Improving the modelled affinity of a nanobody for PaaD

The target is the phenylacetic acid degradation protein PaaD from Prevotellaceae, possibly one domain of it: MMDTLTYFQSDRFINHIDARLVEAHEGYAKAVMTVAEHHLNGYGVCQGGALFTLADLAFAAAVNSHGISTLTTNASITYVKSARLGDRLTAEGHEVVNHHKMPFAEVRVCNQHQELLAVFTASGYRKEKHGERKG

The starting binder is a nanobody of 121 residues: QVQLQESGGGLVQAGGSLRLSCAASGRTSSITAMGWFRQAPGTEREFVAAILTLLGITYYADSVKGRFTISIDKAKNTVYLQMNSLKPEDTAVYYCAAIDRSVRGRPWAYWGQGTQVTVSS

Backbone model:
């Protein structure tokens, strides 16, 4: 498996929304995105789906940081404050449960002023390779 | 730095209840989760329960779901583990732990000293 940063650099959807993974450690990840016009909804604020996608990137990187392929099985997001054109967003994911099969993590999305914009939680499912139980 | 102080462990008969407490002190403003792990002799430390400090979202290991309840008193920076319907297999050292968003690396950055819980038949 490619290292985590390299793997996510090839993600076509993430690249399409101009988000990027900037840091990944065991159980931790940080992703960034600057809000541009193509992120805006009809009210002129960042689409909630863009925030979700940014948070999902940080989640996926955090739980995949152990070298075991992990698929998201459920996710929930709570939107706290709108993100606006020009905001520089940071999503930071922390793995809360490093279960060999079903990890769980929280991601917080903040703007450049460290204001909380969204909180994301999700669980994953770790796939075994060639009968391996865990990494 | 954050310091975690556990209390409330002891000996209890099967079917009984026990409440653990963990007080956090020091630089606590960046703590995003608190939780409990346990370790029986000869085993790996296992996750028991966690609470996310902002929205109060809780998670439980399958083995304790429905019997244990985690809660937090944010004013006292104290997390509790109410353990009901205790079984001999719940016997372990219980550790409080915390996730600090300012510490890079592994999420569970701070750990208490542990408190022994013994459930007799």
């Amino acid at each position: 498996m490619m290292d985590t940063l390299t793997y996510f650099q090839s993600d076509r959807f993430i690249n399409h929304i101009d988000a990027r993974l900037v840091e990944a450690h065991e159980g931790y990840a940080k992703a960034v995105m600057t809000v541009a016009e193509h992120h805006l909804n009809g009210y002129g604020v960042c689409q909630g789906g863009a925030l979700f996608t940014l948070a999902d990137l940080a989640f996926a990187a955090a739980v995949n940081s152990h070298g075991i392929s992990t698929l998201t099985t459920n996710a929930s997001i709570t939107y706290v404050k709108s993100a606006r054109l020009g905001d520089r967003l940071t999503a930071e994911g922390h793995e809360v449960v490093n279960h060999h099969k079903m990890p769980f993590a929280e991601v917080r999305v903040c703007n450049q002023h460290q204001e909380l914009l969204a909180v994301f939680t999700a669980s994953g499912y770790r796939k075994e390779k060639h009968g391996e139980r865990k990494g | 730095q954050v310091q975690l102080q556990e209390s409330g462990g002891g000996l209890v008969q099967a079917g009984g209840s026990l409440r653990l407490s963990c007080a956090a002190s020091g630089r606590t403003s960046s703590i995003t989760a608190m939780g409990w792990f346990r370790q029986a002799p000869g085993t790996e430390r296992e996750f028991v329960a966690a609470i996310l400090t902002l929205l109060g979202i809780t998670y439980y290991a399958d083995s304790v779901k429905g019997r244990f309840t985690i809660s937090i008193d944010k004013a006292k920076n104290t997390v509790y583990l109410q353990m009901n319907s205790l079984k001999p297999e719940d016997t372990a050292v219980y550790y409080c732990a915390a996730i600090d968003r300012s510490v890079r690396g592994r999420p569970w950055a701070y750990w208490g000293q542990g408190t022994q819980v013994t459930v007799s038949s």

Residues are numbered sequentially along each chain, not by an antibody scheme. All structures and changes in binding described here come from computer prediction, with no laboratory measurement.

The site lies mostly on the target's β-strands. Nonpolar Val96, Val97 and Phe104 sit alongside His94 and the charged Glu23, Glu95, Glu106 and Arg108. The starting nanobody meets this surface mainly through CDR2 and CDR3, helped by Thr32 in CDR1 and Phe47 in the framework. Each variant below makes one mutation in the nanobody and is compared with the working design, meaning the best sequence up to that point.

Variant 1. L54I, in CDR2, gives a large predicted loss. The nanobody's Leu54 rests against Arg108 of the target, but with isoleucine there the complex cannot be modelled with confidence. The two side chains have the same atoms, but isoleucine branches next to the backbone, which may crowd the loop or restrict its shape. Leucine stays.

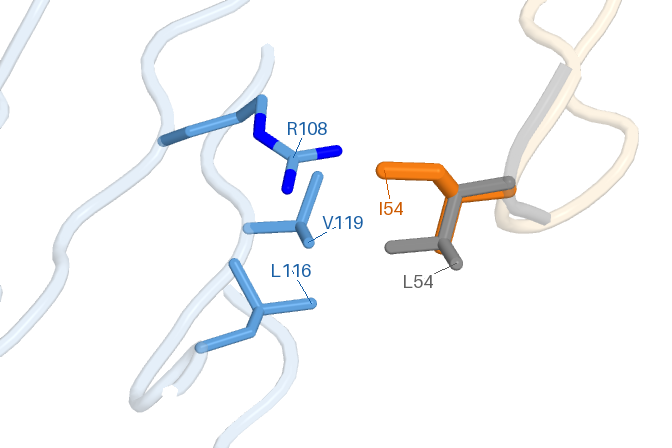
L54I near target Arg108, Leu116 and Val119, with the old side chain in gray, the new one in orange and target residues in blue. Throughout, dashed lines are the polar contacts of just the one model drawn; a bond that most other predictions lack is treated as absent in the text.

Variant 2. With R101K, in CDR3, predicted affinity falls. The nanobody's Arg101 lies close to another positive residue, the target's Arg108, and the lysine variant has no reliable binding pose. Lysine keeps the potentially repulsive charge while giving up the flat guanidinium group that lets two arginines stack. That could account for the loss, though there are no new contacts to check it against. Arginine is retained.

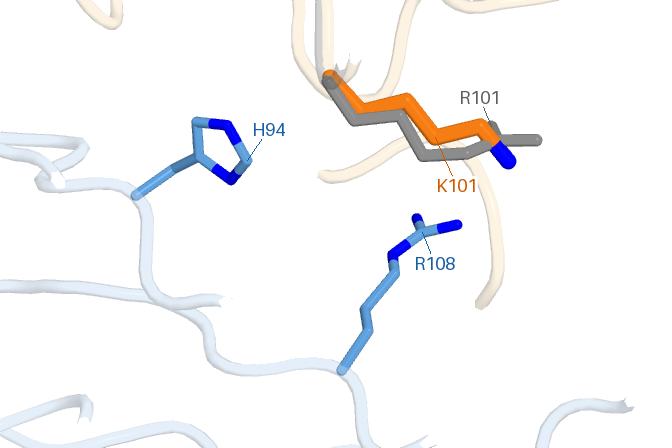
R101K with target His94 and Arg108.

Variant 3. S102T, also in CDR3, leaves predicted affinity essentially unchanged. Neither serine nor threonine makes a lasting contact with the target here, so the added methyl group apparently has nothing to bury itself against or collide with. The working design keeps serine.

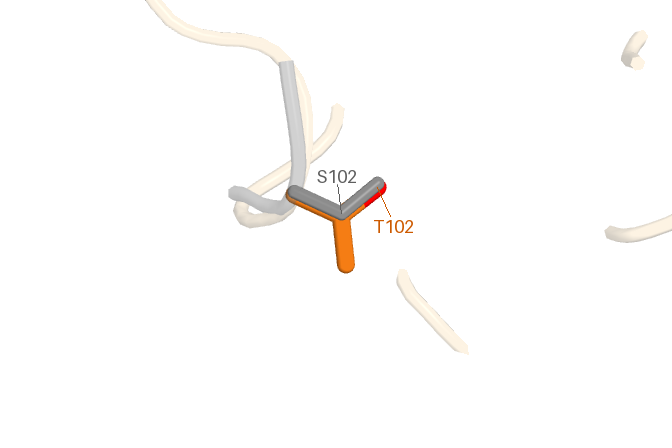
S102T, with no target residue near enough to be drawn.

Variant 4. T32S, in CDR1, brings a predicted gain. The nanobody's Thr32 presses on target Arg108, whereas the smaller serine only grazes Arg108 and Glu106. Meanwhile, the nanobody's Arg101 now packs against that same target arginine. Removing a methyl group may let the loops settle more closely around it, so a mutation can help even as its own contact becomes lighter. T32S enters the working design.

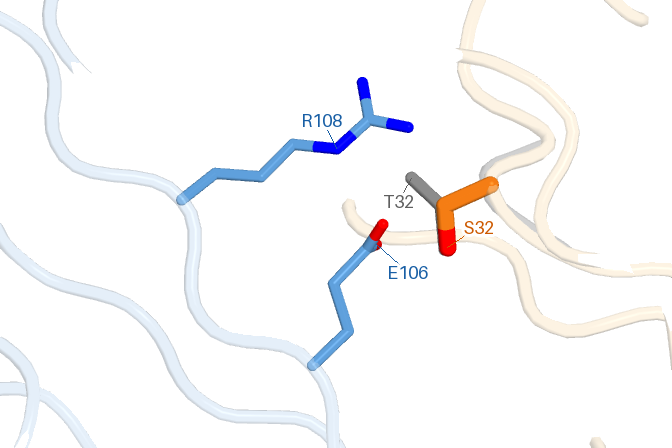
T32S with target Glu106 and Arg108.

Variant 5. L54Y, in CDR2, makes no appreciable difference to predicted affinity. In the working design, Leu54 touches target Arg108 and Val119. Tyrosine keeps Val119, leaves Arg108 and reaches Val80 and Leu116. An aromatic ring is a reasonable partner for these nonpolar side chains, but in this sequence the exchange seems to break even. The mutation is not carried forward.

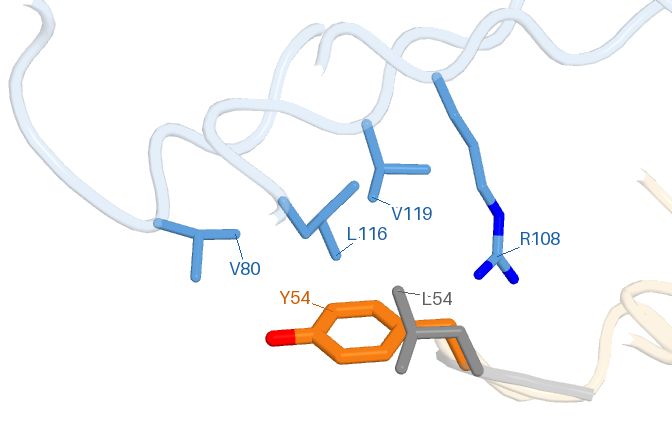
L54Y with target Val80, Arg108, Leu116 and Val119.

Variant 6. The L52G variant, altered in CDR2, is expected to be a much weaker binder. The nanobody's Leu52 covers target Val96, Phe104 and Glu106, and with glycine no convincing pose emerges. Deleting the side chain probably leaves a gap over the hydrophobic middle of the site, and glycine may also make the loop more flexible. Leu52 is kept.

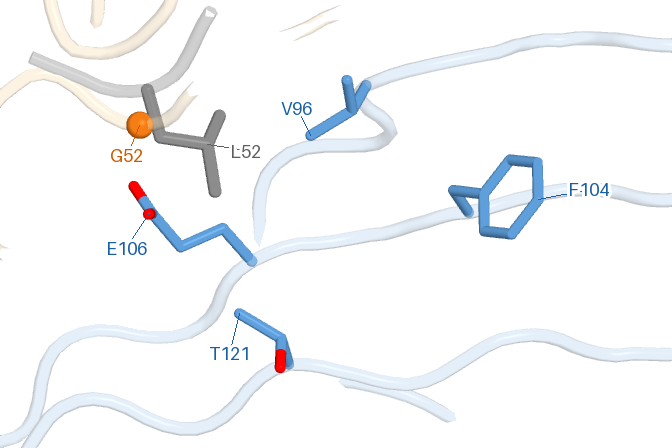
L52G with target Val96, Phe104, Glu106 and Thr121.

Variant 7. Predicted affinity rises with Y59L, in CDR2. The nanobody's Tyr59 lies against target Val97 and Phe104. Leucine holds both contacts and adds Val96, although the nanobody's Leu52 loses touch with Phe104. A compact, branched hydrocarbon seems to fit this nonpolar patch better than a long, flat ring tipped with a hydroxyl. The working design now carries T32S and Y59L.

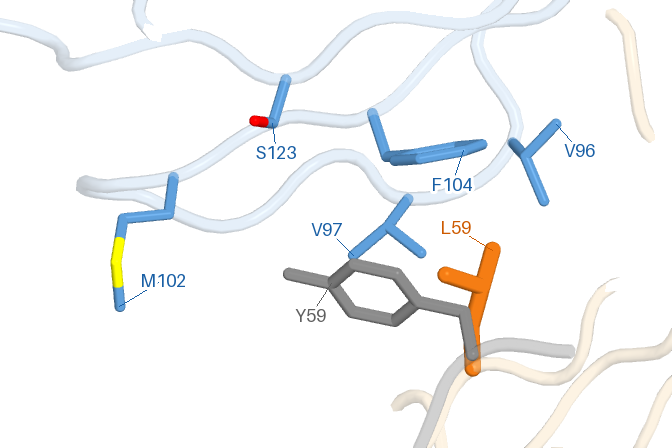
Y59L with target Val96, Val97, Met102, Phe104 and Ser123.

Variant 8. L59E, at the same position, results in a predicted loss. Glutamate still reaches target Val97 and Phe104 but gives up leucine's contact with Val96. It also puts a carboxylate against nonpolar groups, which would do little to repay the cost of shedding its water. Like tyrosine, it misses Val96, supporting the idea that this position suits a nonpolar side chain that can touch all three residues. Leu59 remains.

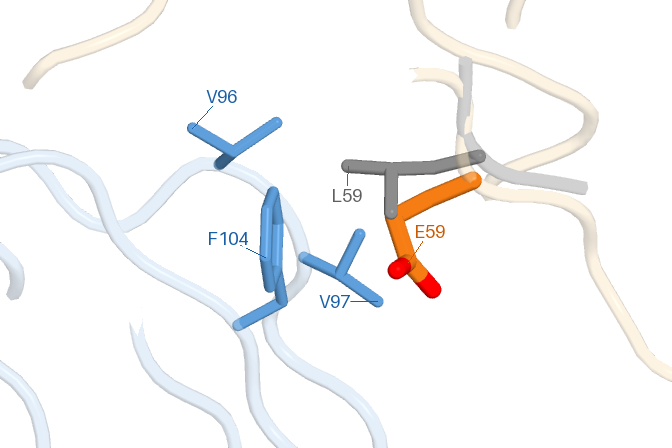
L59E with target Val96, Val97 and Phe104.

Variant 9. A50L, in CDR2, lowers predicted affinity sharply. The nanobody's Ala50 only brushes target Val96, and the leucine variant cannot be placed on the target with confidence. A light contact does not necessarily mean there is room to fill. Binder residues Leu52, Leu59, Ile99 and Trp108 already gather around Val96, so extra bulk may disrupt their arrangement. Alanine stays.

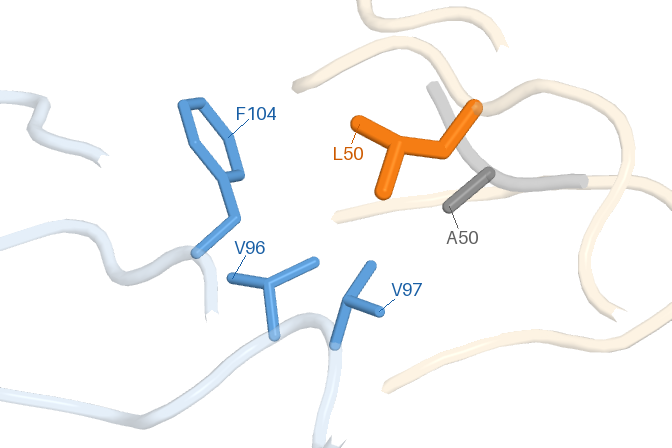
A50L with target Val96, Val97 and Phe104.

Variant 10. With L54W, in CDR2, the nanobody is expected to be a weaker binder. Leucine's contacts with target Arg108 and Val119 give way to tryptophan's with Thr78, Val80, Leu116 and Val119, and the nanobody's Leu52 regains target Phe104. This broader coverage does not explain the loss. The double ring may be too large to sit comfortably where tyrosine's single ring is tolerated. The working design is unchanged.

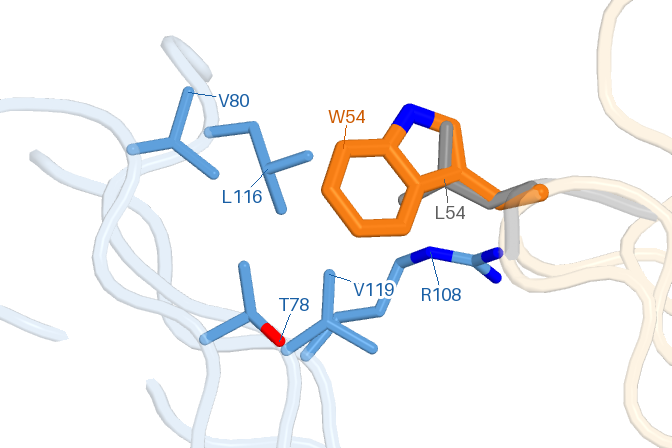
L54W with target Thr78, Val80, Arg108, Leu116 and Val119.

Variant 11. R104P, in CDR3, leads to a predicted loss. The nanobody's Arg104 forms a salt bridge with target Glu23 and lies against Tyr28, while proline makes only glancing contact with either. Short and uncharged, proline cannot pair with the glutamate, and its ring also constrains the backbone. Either effect could contribute. Arg104 is retained.

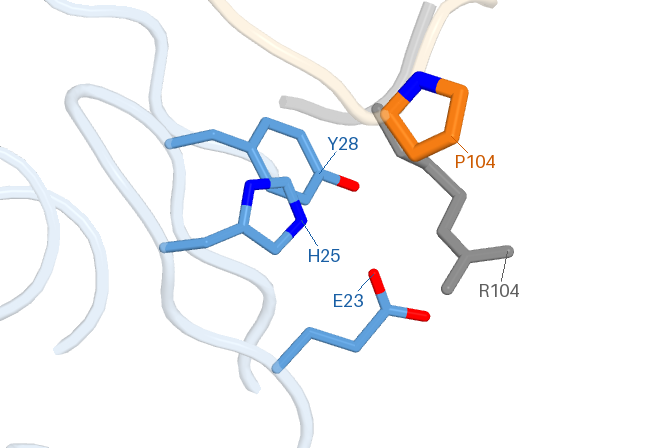
R104P with target Glu23, His25 and Tyr28.

Variant 12. I57Y, in CDR2, produces a steep fall in predicted affinity. The nanobody's Ile57 sits against target Thr121, but tyrosine leaves that residue and meets Phe104 instead. Two aromatic rings can pair well, yet the nanobody's Leu59 already packs on this phenylalanine. The larger side chain may intrude on that packing while abandoning a useful contact of its own. Isoleucine stays.

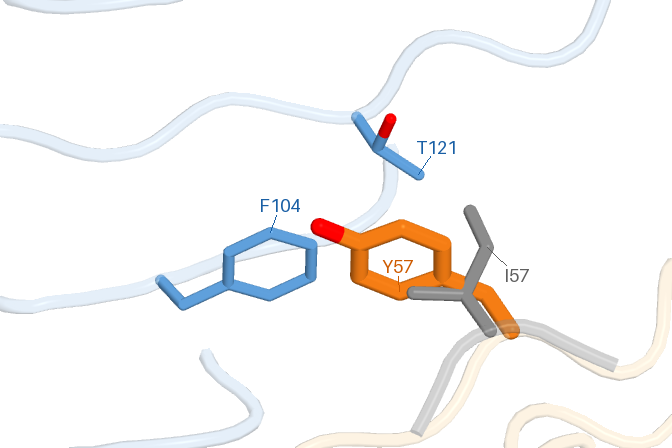
I57Y with target Phe104 and Thr121.

Variant 13. For P107R, in CDR3, the result is a large predicted loss. The nanobody's Pro107 nestles against target Gly27, His94 and Glu95. Arginine keeps Gly27 and Glu95, forms a salt bridge with the latter and reaches Asn98, but loses His94. The new charge pair is evidently not enough. Proline probably supplies a snug fit and a rigid backbone beside the nanobody's Trp108, which hydrogen-bonds to the backbone of target Val96. Pro107 is kept.

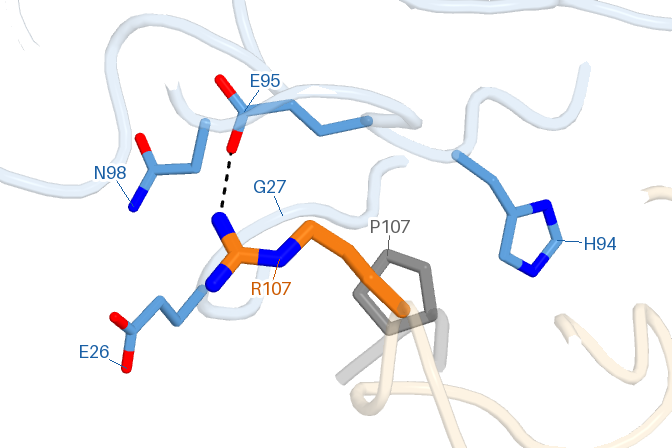
P107R with target Glu26, Gly27, His94, Glu95 and Asn98.

Variant 14. A50W, in CDR2, is expected to give a far weaker binder. Alanine's slight contact with target Val96 is replaced by no dependable pose at all, as happens with leucine. Both substitutes are hydrophobic, like the nearby target surface, so their shared problem is most likely size. Ala50 remains in the working design.

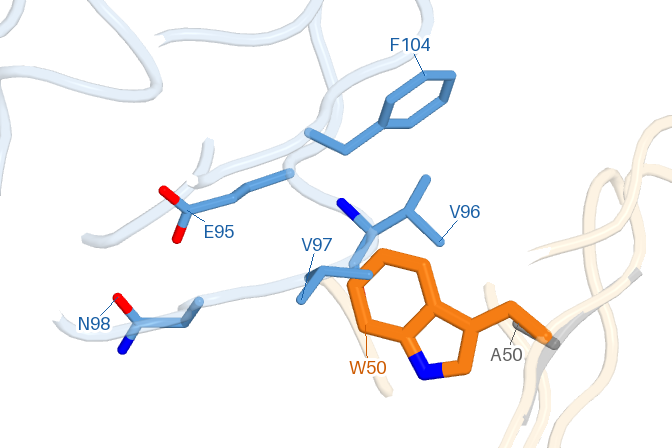
A50W laid onto the earlier design's pose, with target Glu95, Val96, Val97, Asn98 and Phe104.

Variant 15. Predicted affinity falls with R104V, in CDR3. Valine preserves arginine's packing against target Tyr28 but cannot form its salt bridge to Glu23. Since valine lacks proline's backbone ring and still loses ground, the missing charge pair is the simplest explanation for both results. The working design keeps arginine.

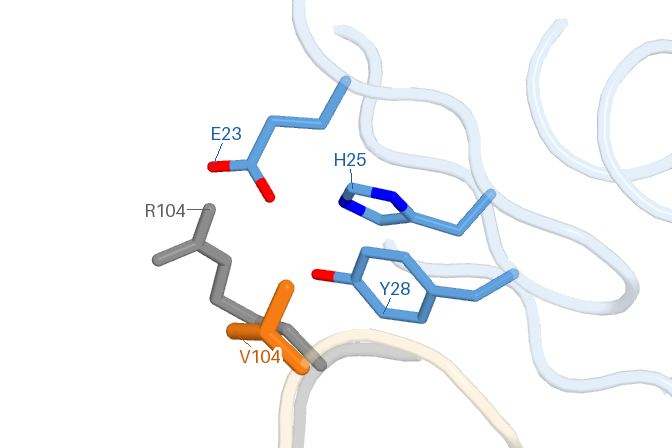
R104V with target Glu23, His25 and Tyr28.

Variant 16. L54Y, this time made alongside both T32S and Y59L, yields a predicted gain. As in variant 5, leucine's contacts with target Arg108 and Val119 become tyrosine's with Val80, Leu116 and Val119, so these contacts alone do not explain the different outcome. The only sequence difference from that variant is Y59L. It may let CDR2 sit so that the ring packs better, although variation between predictions could also play a part. L54Y joins the working design.

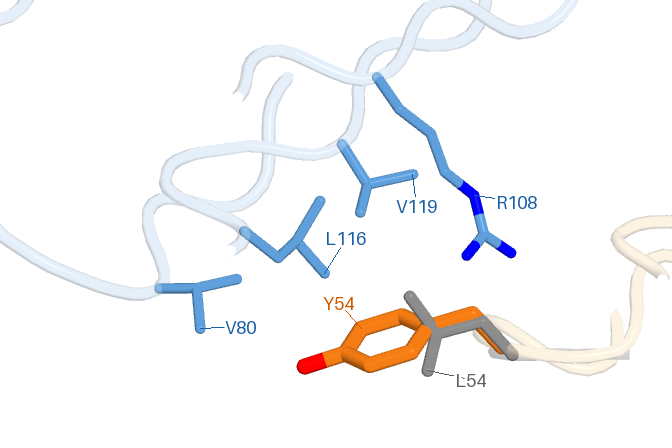
L54Y with target Val80, Arg108, Leu116 and Val119.

The best design overall combines T32S, L54Y and Y59L. It is expected to be a much stronger binder than the starting nanobody, though its modelled interface is only moderately certain.

Its sequence is: QVQLQESGGGLVQAGGSLRLSCAASGRTSSISAMGWFRQAPGTEREFVAAILTYLGITLYADSVKGRFTISIDKAKNTVYLQMNSLKPEDTAVYYCAAIDRSVRGRPWAYWGQGTQVTVSS

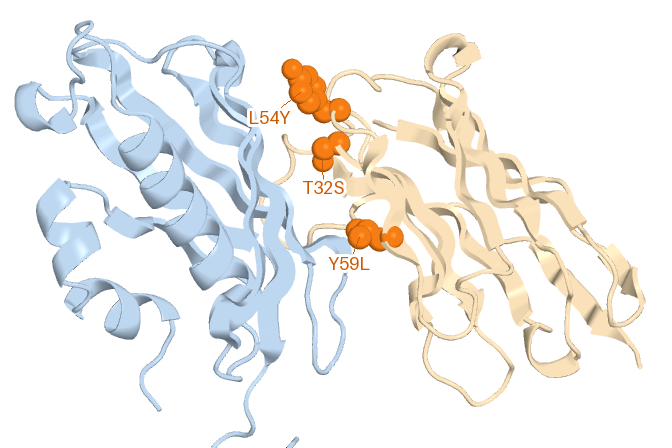
The whole final complex, with the target in pale blue, the nanobody in pale orange and the side chains that differ from the start as orange spheres.

For this target, the predictions favor close nonpolar packing around its Val96, Val97 and Phe104. On the binder, that means leucine at 52 and 59, a small alanine at 50, and isoleucine at 57 against target Thr121. Binder residues Phe47, Ile99 and Trp108 also cover this central patch, and Leu55 touches target Val119, but none of these four is varied, so their best side chains remain unknown.

Around that center, the predictions favor tyrosine at binder position 54, at least when Leu59 is present, to cover target Val80, Leu116 and Val119. Near target Arg108, they prefer a small serine at binder position 32 and arginine over lysine at 101. Elsewhere in CDR3, they favor arginine at 104 to pair with target Glu23, and proline at 107 to fit against target Gly27, His94 and Glu95.

The changes they disfavor in the binder are added bulk at 50 or 57, removal of the side chain at 52, isoleucine or tryptophan at 54, a negative charge at 59, loss of the charge at 104, and trading the proline at 107 for a salt bridge. Across these variants, how well a side chain fits appears to matter more than how many target residues it reaches.